# Side-chain choices in a minibinder against ClpS

The starting design is a 66-residue minibinder that lays an N-terminal loop and two helices against its target, the ATP-dependent Clp protease adapter protein ClpS from Leptospira interrogans serogroup Icterohaemorrhagiae serovar Lai.

Starting design: SLLDRPRFLPASDDEEDILAFARSIVQNADDVKDDDSPNAKEFRENRAEFVEFVREKLKELRRRRQ

Target: MSDIFRFDTEEQTLTKEKIKLKKPSKYRVIILNDDFTPMEFVVWILQMVFHRSRAESQQIMLKAHITGKALCGVYSHDVARTKVAQVQQLAEQHGYPLHCTMEVEEGEEES

Co-folded model of the target and the binder:
């Protein structure tokens, strides 16, 4: 008699709880402008570390050059951390102060 | 404010190297000149300011040769 009603209520509760589960955060990896790093080094980094085409790497480099910073890509936490570390290591090896950071991306529930 | 922003540098003071890099950027921006998307418009605007940066750099290099 009430078994169907109880079943439907339990399914609705579980569905609401699943809808409220958080998805893993994504992270924006960002390069910052400076006045010591060569433009071509930044383009090379974007190709080698972020696997961007040459044209796309130039667009990103110019955005950082003009506006102060630019998005290199969006990744899971561990991948973003690895990308930041790779950029910092390569910059140090070449003697450049190129700075790379990561930040959580907002609004990632809709892709 | 009229303060200069930090800016990435050309890799070389050789005019041929500077011009070769600048030509590559101009060509890639021309390849998207009919694209009305915000990213393509921003690229063309940033290209224009970059061209002015190159002009100033070449003026400096030519002045030093005199």
């Amino acid at each position: 008699m009430s078994d169907i009603f109880r079943f439907d209520t339990e399914e609705q509760t579980l569905t609401k709880e699943k809808i409220k589960l958080k998805k893993p955060s994504k992270y924006r990896v960002i390069i910052l402008n400076d006045d010591f790093t060569p433009m071509e080094f930044v383009v090379w980094i974007l190709q080698m570390v972020f696997h961007r085409s040459r044209a796309e790497s130039q667009q990103i480099m110019l955005k950082a050059h003009i506006t102060g910073k630019a998005l290199c890509g969006v990744y899971s936490h561990d991948v973003a951390r690895t990308k930041v570390a790779q950029v910092q290591q390569l910059a140090e090896q070449h003697g450049y102060p190129l700075h790379c950071t990561m930040e959580v991306e907002e609004g990632e529930e809709e892709s | 404010s009229l303060l200069d922003r930090p800016r990435f540098l050309p890799a070389s003071d050789d005019e041929e190297d500077i011009l070769a890099f600048a030509r590559s950027i101009v060509q890639n921006a021309d390849d998207v000149k009919d694209d009305d998307s915000p990213n393509a418009k921003e690229f063309r605007e940033n290209r224009a300011e970059f061209v002015e940066f190159v002009r100033e750099k070449l003026k400096e290099l030519r002045r030093r040769r005199q």

The binder's loop forms backbone hydrogen bonds with a target loop and tucks F8 into a pocket lined by target residues including M39, V42, M61 and L98. Binder F21 and I25 in helix 1, with F43, F50 and F53 in helix 2, cover the surface around target M39, M61, L62 and H65.

All structures and outcomes here come from computational prediction, and none is measured. Each variant is made from the best design so far and compared with it, and only advantageous variants are carried forward.

## P6L + S24I

Binder loop residue P6 touches target D34 and hydrogen-bonds through its backbone to N33, while S24 in helix 1 bonds to target Q58. What if they become leucine and isoleucine?

The pair is predicted to be damaging, and the binder has no reliable placement. Lost loop rigidity or a lost polar contact could be responsible.

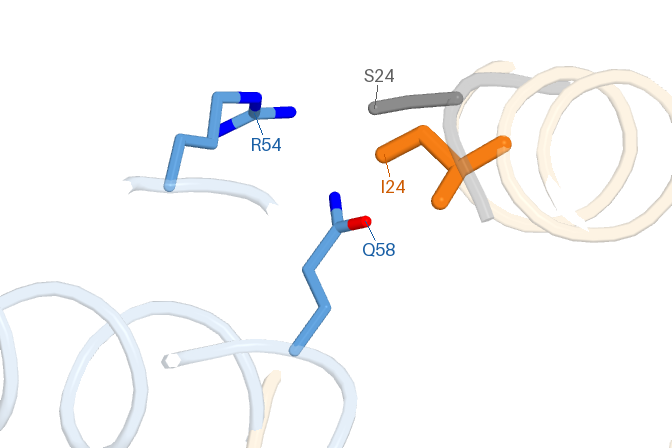
S24I, overlaid on the earlier pose near target R54 and Q58, with the old side chain gray, the new one orange and target residues blue. Dashes in these pictures mark polar contacts in a single prediction; the description keeps to bonds found in a majority of the models.

## F8L

Can leucine replace binder F8 in the pocket formed by target M39, V42, M61, A64 and L98?

The swap is predicted to be tolerated, though F8 stays. Leucine misses target A64 and L98, and binder R5 loses its hydrogen bond, but the remaining hydrophobic packing apparently suffices.

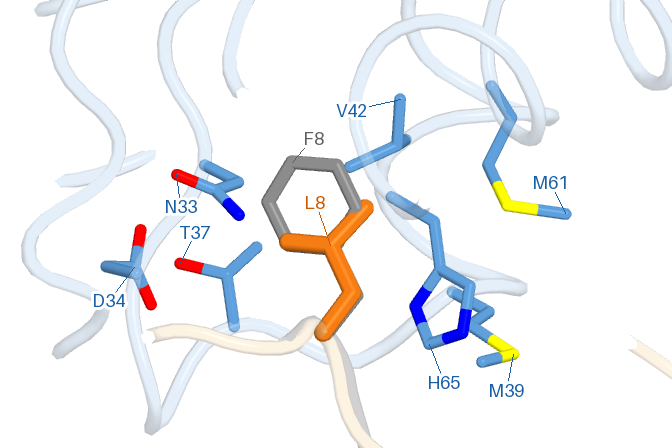
F8L among target M39, V42, M61 and H65.

## F53Y

In helix 2, binder F53 rests against target M39 and H65. What does adding a hydroxyl do?

Tyrosine is predicted to be advantageous and is kept. It touches only target H65 here, while binder F8 gains target L32 and binder N28 adds hydrogen bonds to target A55 and Q59. The benefit may come from a small shift in seating.

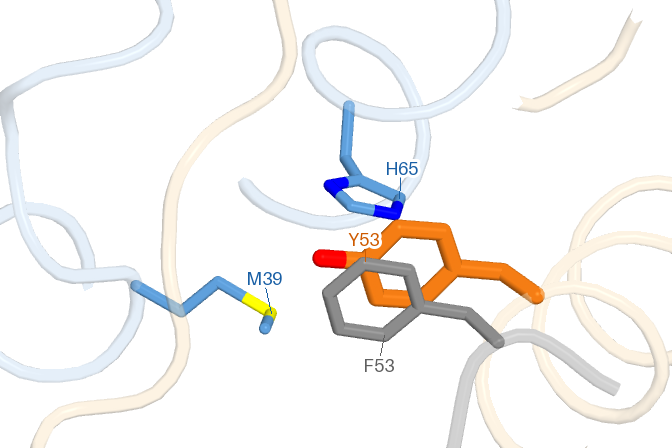
F53Y beside target M39 and H65.

## R5M

Binder loop residue R5 hydrogen-bonds to the backbone of target I66. How does methionine compare?

It is predicted to be damaging. M5 finds no lasting partner, and binder N28 loses its bond to target Q59. A plausible cause is that methionine's side chain cannot donate a hydrogen bond.

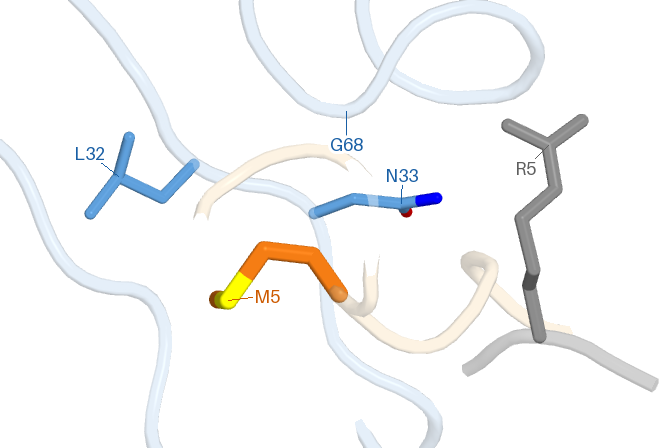
R5M near target L32, N33 and G68, with the old binder overlaid on the new pose.

## L9R

Binder L9 lies against target D35 and F36, its backbone paired with target T37 and M39. What happens with arginine in this loop position?

The mutation is predicted to be advantageous and carries forward. R9 keeps the pairing, contacts target F36 and P38, and hydrogen-bonds to the F36 backbone. Binder A11 gains a bond to target E40. Firmer loop anchoring probably outweighs binder N28 losing its bonds to target A55 and Q59.

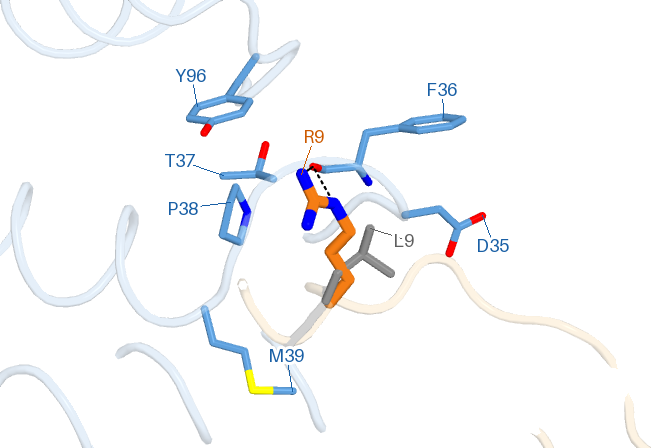
L9R along target D35, F36, T37, P38 and M39.

## E42T + F50W

In helix 2, binder E42 forms a salt bridge with target K63, and binder F50 covers target M39 and L62. How do threonine and tryptophan fare?

Together they are predicted to be damaging. T42 touches target K63 without the charge pairing, and W50 trades target M39 for H65. Binder A11 and N46 also lose contacts. Either the missing bridge or the bulkier ring could be the cause.

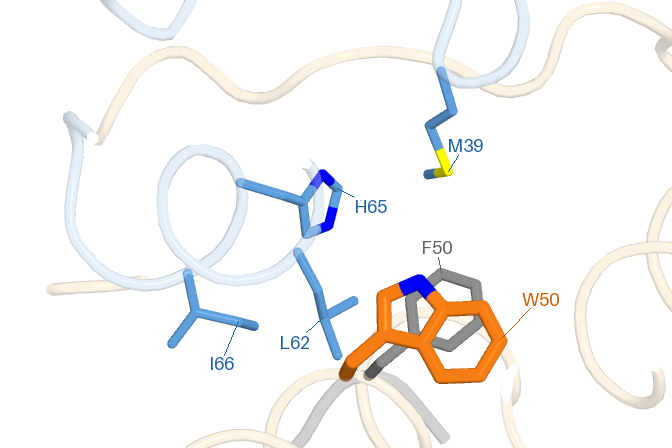
F50W near target M39, L62, H65 and I66.

## S24D + R47A

Binder S24 now hydrogen-bonds to target R54 and Q58, while R47 in helix 2 only grazes target L62. What do aspartate and alanine bring?

This variant is predicted to be advantageous, so both mutations stay. D24 forms a salt bridge with target R54 and retains the Q58 bond, while A47 remains peripheral. The new charge pair is a plausible explanation, although neither mutation is tested alone.

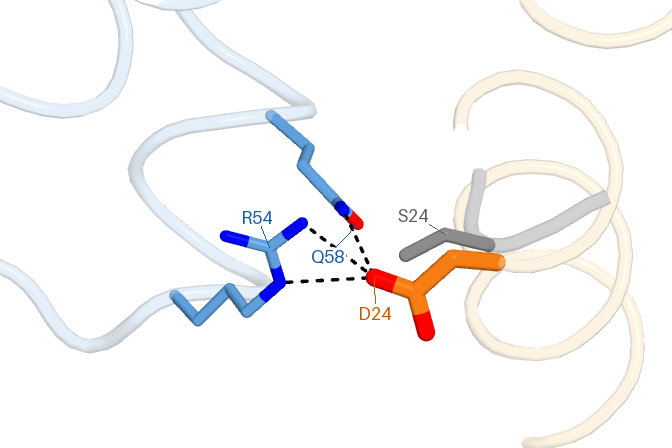
S24D beside target R54 and Q58.

## R5K + P6T + N39H + F50D

Binder R5 and N39 (helix 2) just brush target I66 and Q59, respectively. Binder P6 meets target N33 and D34, and binder F50 lies on target M39 and L62. What if all four change?

The set is predicted to be severely damaging, with no dependable pose. Placing aspartate against hydrophobic residues is probably costly, but the other mutations may contribute.

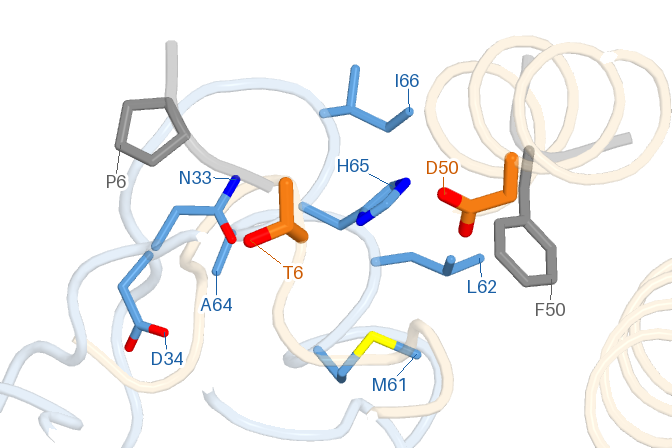
P6T and F50D, overlaid on the earlier pose near target N33, D34, L62 and H65.

## R7P

Binder R7 leans on target H65 and bonds through its backbone to target D34 and D35. How does the loop take a proline?

Proline is predicted to be tolerated but is not adopted. Those hydrogen bonds disappear, while P7 still touches target H65 and binder F50 now reaches it too. Added rigidity may offset the loss.

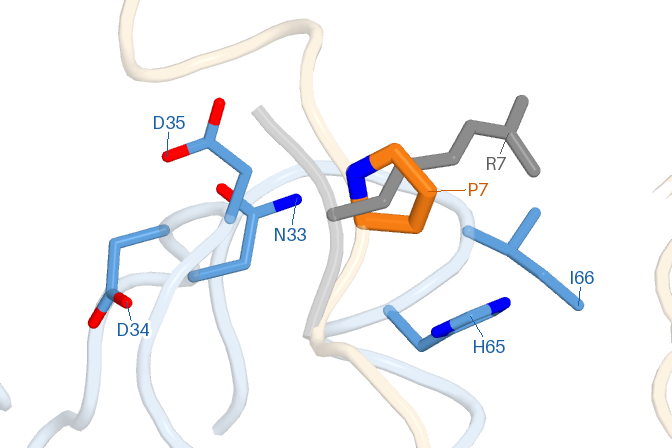
R7P near target D34, D35 and H65.

## A11P + N28D

Binder loop residue A11 touches target E40 and bonds to it through the backbone, while N28 in helix 1 touches target A55 and bonds to Q58. What follows from proline and aspartate?

The combination is predicted to be strongly damaging. D28 gains a salt bridge with target R54, but binder D24 loses its bond to target Q58, and P11 loses the E40 bond. Proline's lack of a backbone NH, or crowding between the aspartates, may be responsible.

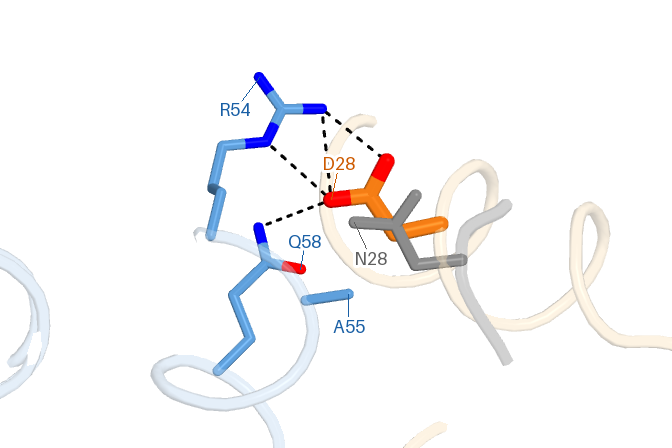
N28D beside target R54, A55 and Q58.

## F21V

From helix 1, binder F21 presses against target M39, E40 and M61. Can valine do the same job?

This change is predicted to be highly damaging. V21 merely skims target E40, and although binder F50 gains target H65, the short side chain probably leaves the methionines poorly covered.

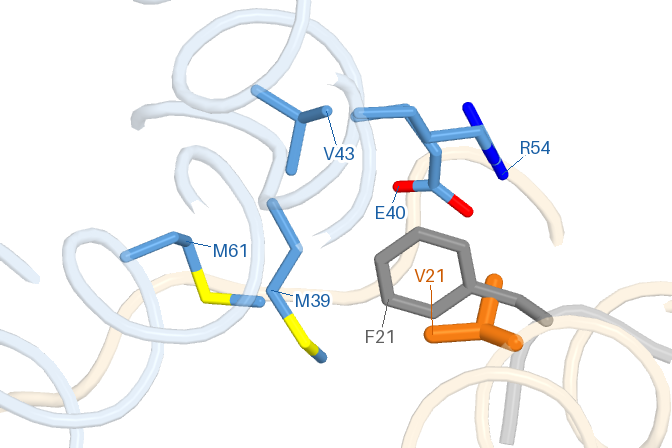
F21V facing target M39, E40, V43 and M61.

## E42P

What if proline replaces binder E42, the helix 2 partner in the salt bridge with target K63?

The mutation is predicted to be tolerated, and E42 remains. P42 makes no consistent target contact, suggesting that the bridge is dispensable. That casts suspicion on F50W in the earlier pair without isolating it.

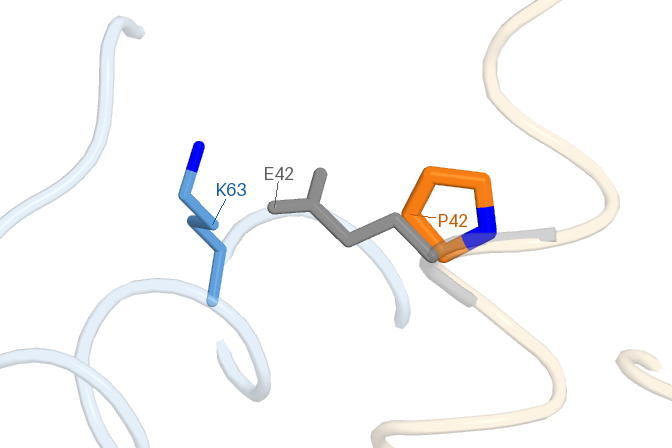
E42P near target K63.

## R5D + F21V

Binder R5 hardly reaches target I66, whereas binder F21 sits on target M39, E40 and M61. How do aspartate and valine behave together?

They are predicted to be severely damaging, leaving the binder's position uncertain. F21V alone already carries a large penalty, so the contribution of R5D is unclear.

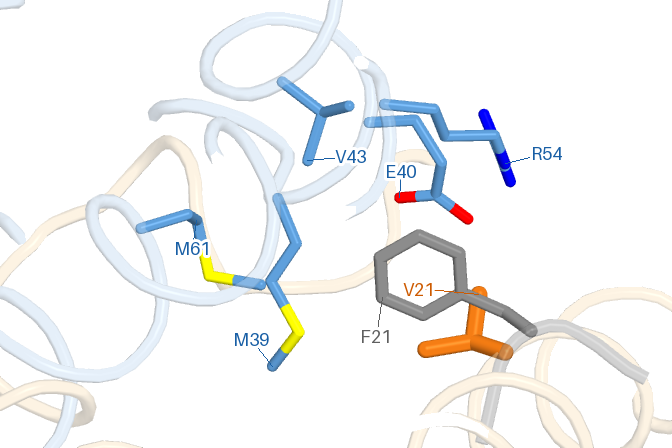
F21V, overlaid on the earlier pose near target M39, E40 and M61.

## Y53M

Binder Y53 currently contacts target M39 and H65. What does methionine do in its place?

The replacement is predicted to be damaging. M53 makes only glancing contact with target H65, which suggests that a flat ring suits this histidine better than a flexible chain.

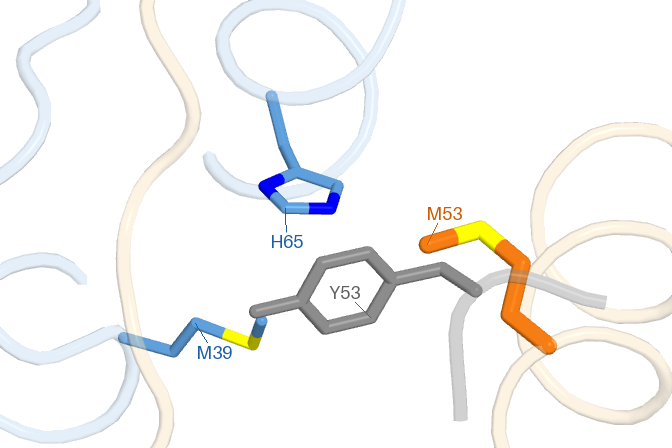
Y53M beside target M39 and H65.

## I25K

In helix 1, binder I25 nestles against target Q58 and L62. How does lysine fare there?

Lysine is predicted to be strongly damaging, and no convincing pose emerges. Its charge is probably hard to accommodate against a leucine.

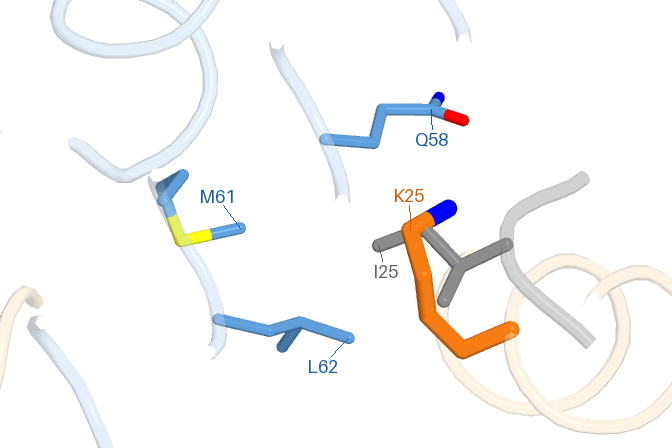
I25K near target Q58, M61 and L62.

## F8G + A11G + F21Y + D24E

Binder F8 fills the pocket and A11 meets target E40. Binder F21 covers target M39 and M61, and binder D24 pairs with target R54. What results from two glycines, a tyrosine and a glutamate?

The variant is predicted to be highly damaging and cannot be placed reliably. Glycines would empty the pocket and loosen the loop, but the four effects cannot be separated.

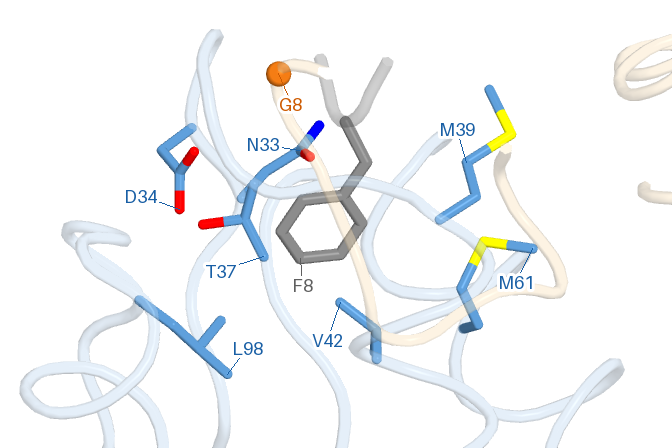
F8G, overlaid on the earlier pose among target M39, V42, M61 and L98.

## F8Y + P10F + A11L + D30E

Binder F8 occupies the pocket, P10 grazes target M39 and E40, and binder A11 contacts E40 too. D30 in helix 1 has no regular target partner. What if they become tyrosine, phenylalanine, leucine and glutamate?

The set is predicted to be advantageous, and all four are kept. Y8 retains the pocket packing and hydrogen-bonds to the backbone of target L32. F10 settles on target M39, which binder Y53 releases, and L11 adds target P38. E30 stays out of contact. The loop's new contacts probably help, though no single mutation can be credited.

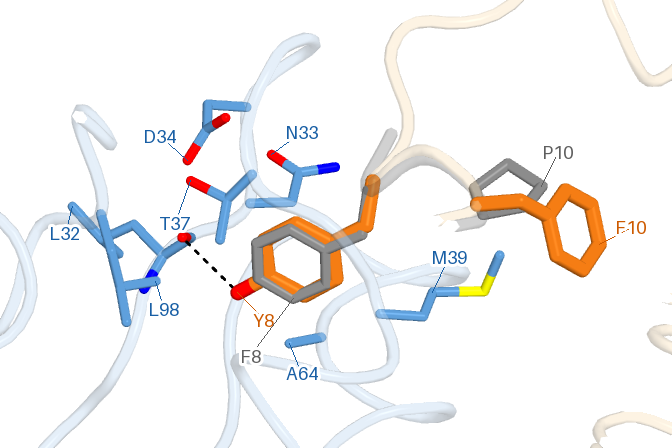
F8Y and P10F near target L32, N33, M39 and L98.

## I25N

Can a neutral asparagine stand in for binder I25 against target Q58 and L62?

It is predicted to be severely damaging, with no trustworthy pose. Since lysine fares similarly, lost hydrophobic packing is a likelier explanation than charge alone.

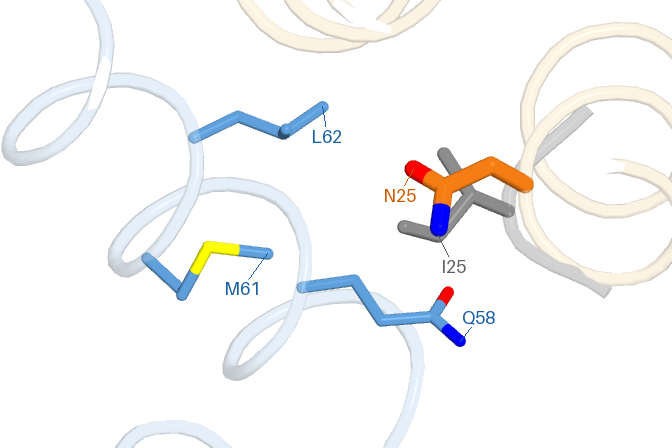
I25N, overlaid on the earlier pose near target Q58, M61 and L62.

## F21Y

Binder F21 now touches target M39, E40, V43 and M61. What does a hydroxyl on this ring do?

Tyrosine is predicted to be strongly damaging. Y21 loses only target V43, so the contacts explain little of the penalty. The hydroxyl may be buried without a partner.

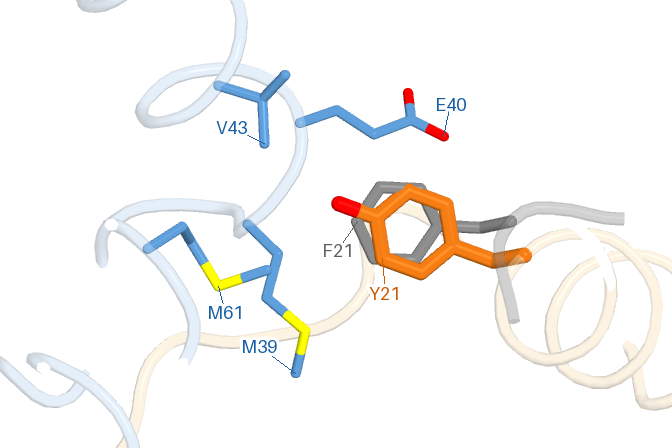
F21Y among target M39, E40, V43 and M61.

## The final design

The best design overall carries F8Y + L9R + P10F + A11L + S24D + D30E + R47A + F53Y. It is predicted to be far better than the start, with a confidently modelled interface.

Final design: SLLDRPRYRFLSDDEEDILAFARDIVQNAEDVKDDDSPNAKEFRENAAEFVEYVREKLKELRRRRQ

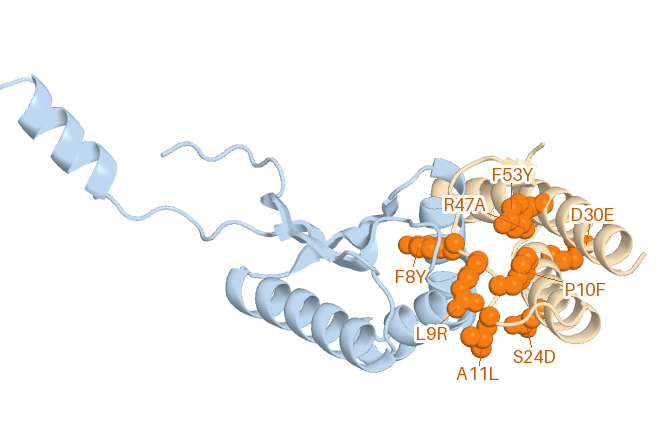
The final complex, with the target pale blue, the binder pale orange and side chains that differ from the start as orange spheres.

## What ClpS wants from a binder

The predictions favor a loop that pairs with the target's backbone and fills the pocket from binder position 8. Leucine and phenylalanine fare alike there, and tyrosine can also bond to target L32. Arginine is favored at position 9, while Y8, F10 and L11 are supported only as part of a group.

In helix 1, the predictions favor phenylalanine at 21 and hydrophobic isoleucine at 25, with aspartate at 24 a plausible partner for target R54. In helix 2, they favor tyrosine at 53 against target H65 and retaining phenylalanine at 50. Binder positions 7 and 42 are more forgiving, each accepting proline.

They argue against valine or tyrosine at binder position 21, polar side chains at 25, and methionine at 5 or 53. Replacing P6 or F50, putting glycines in the loop and introducing A11P + N28D also look unfavorable, though that evidence comes only from combined mutations.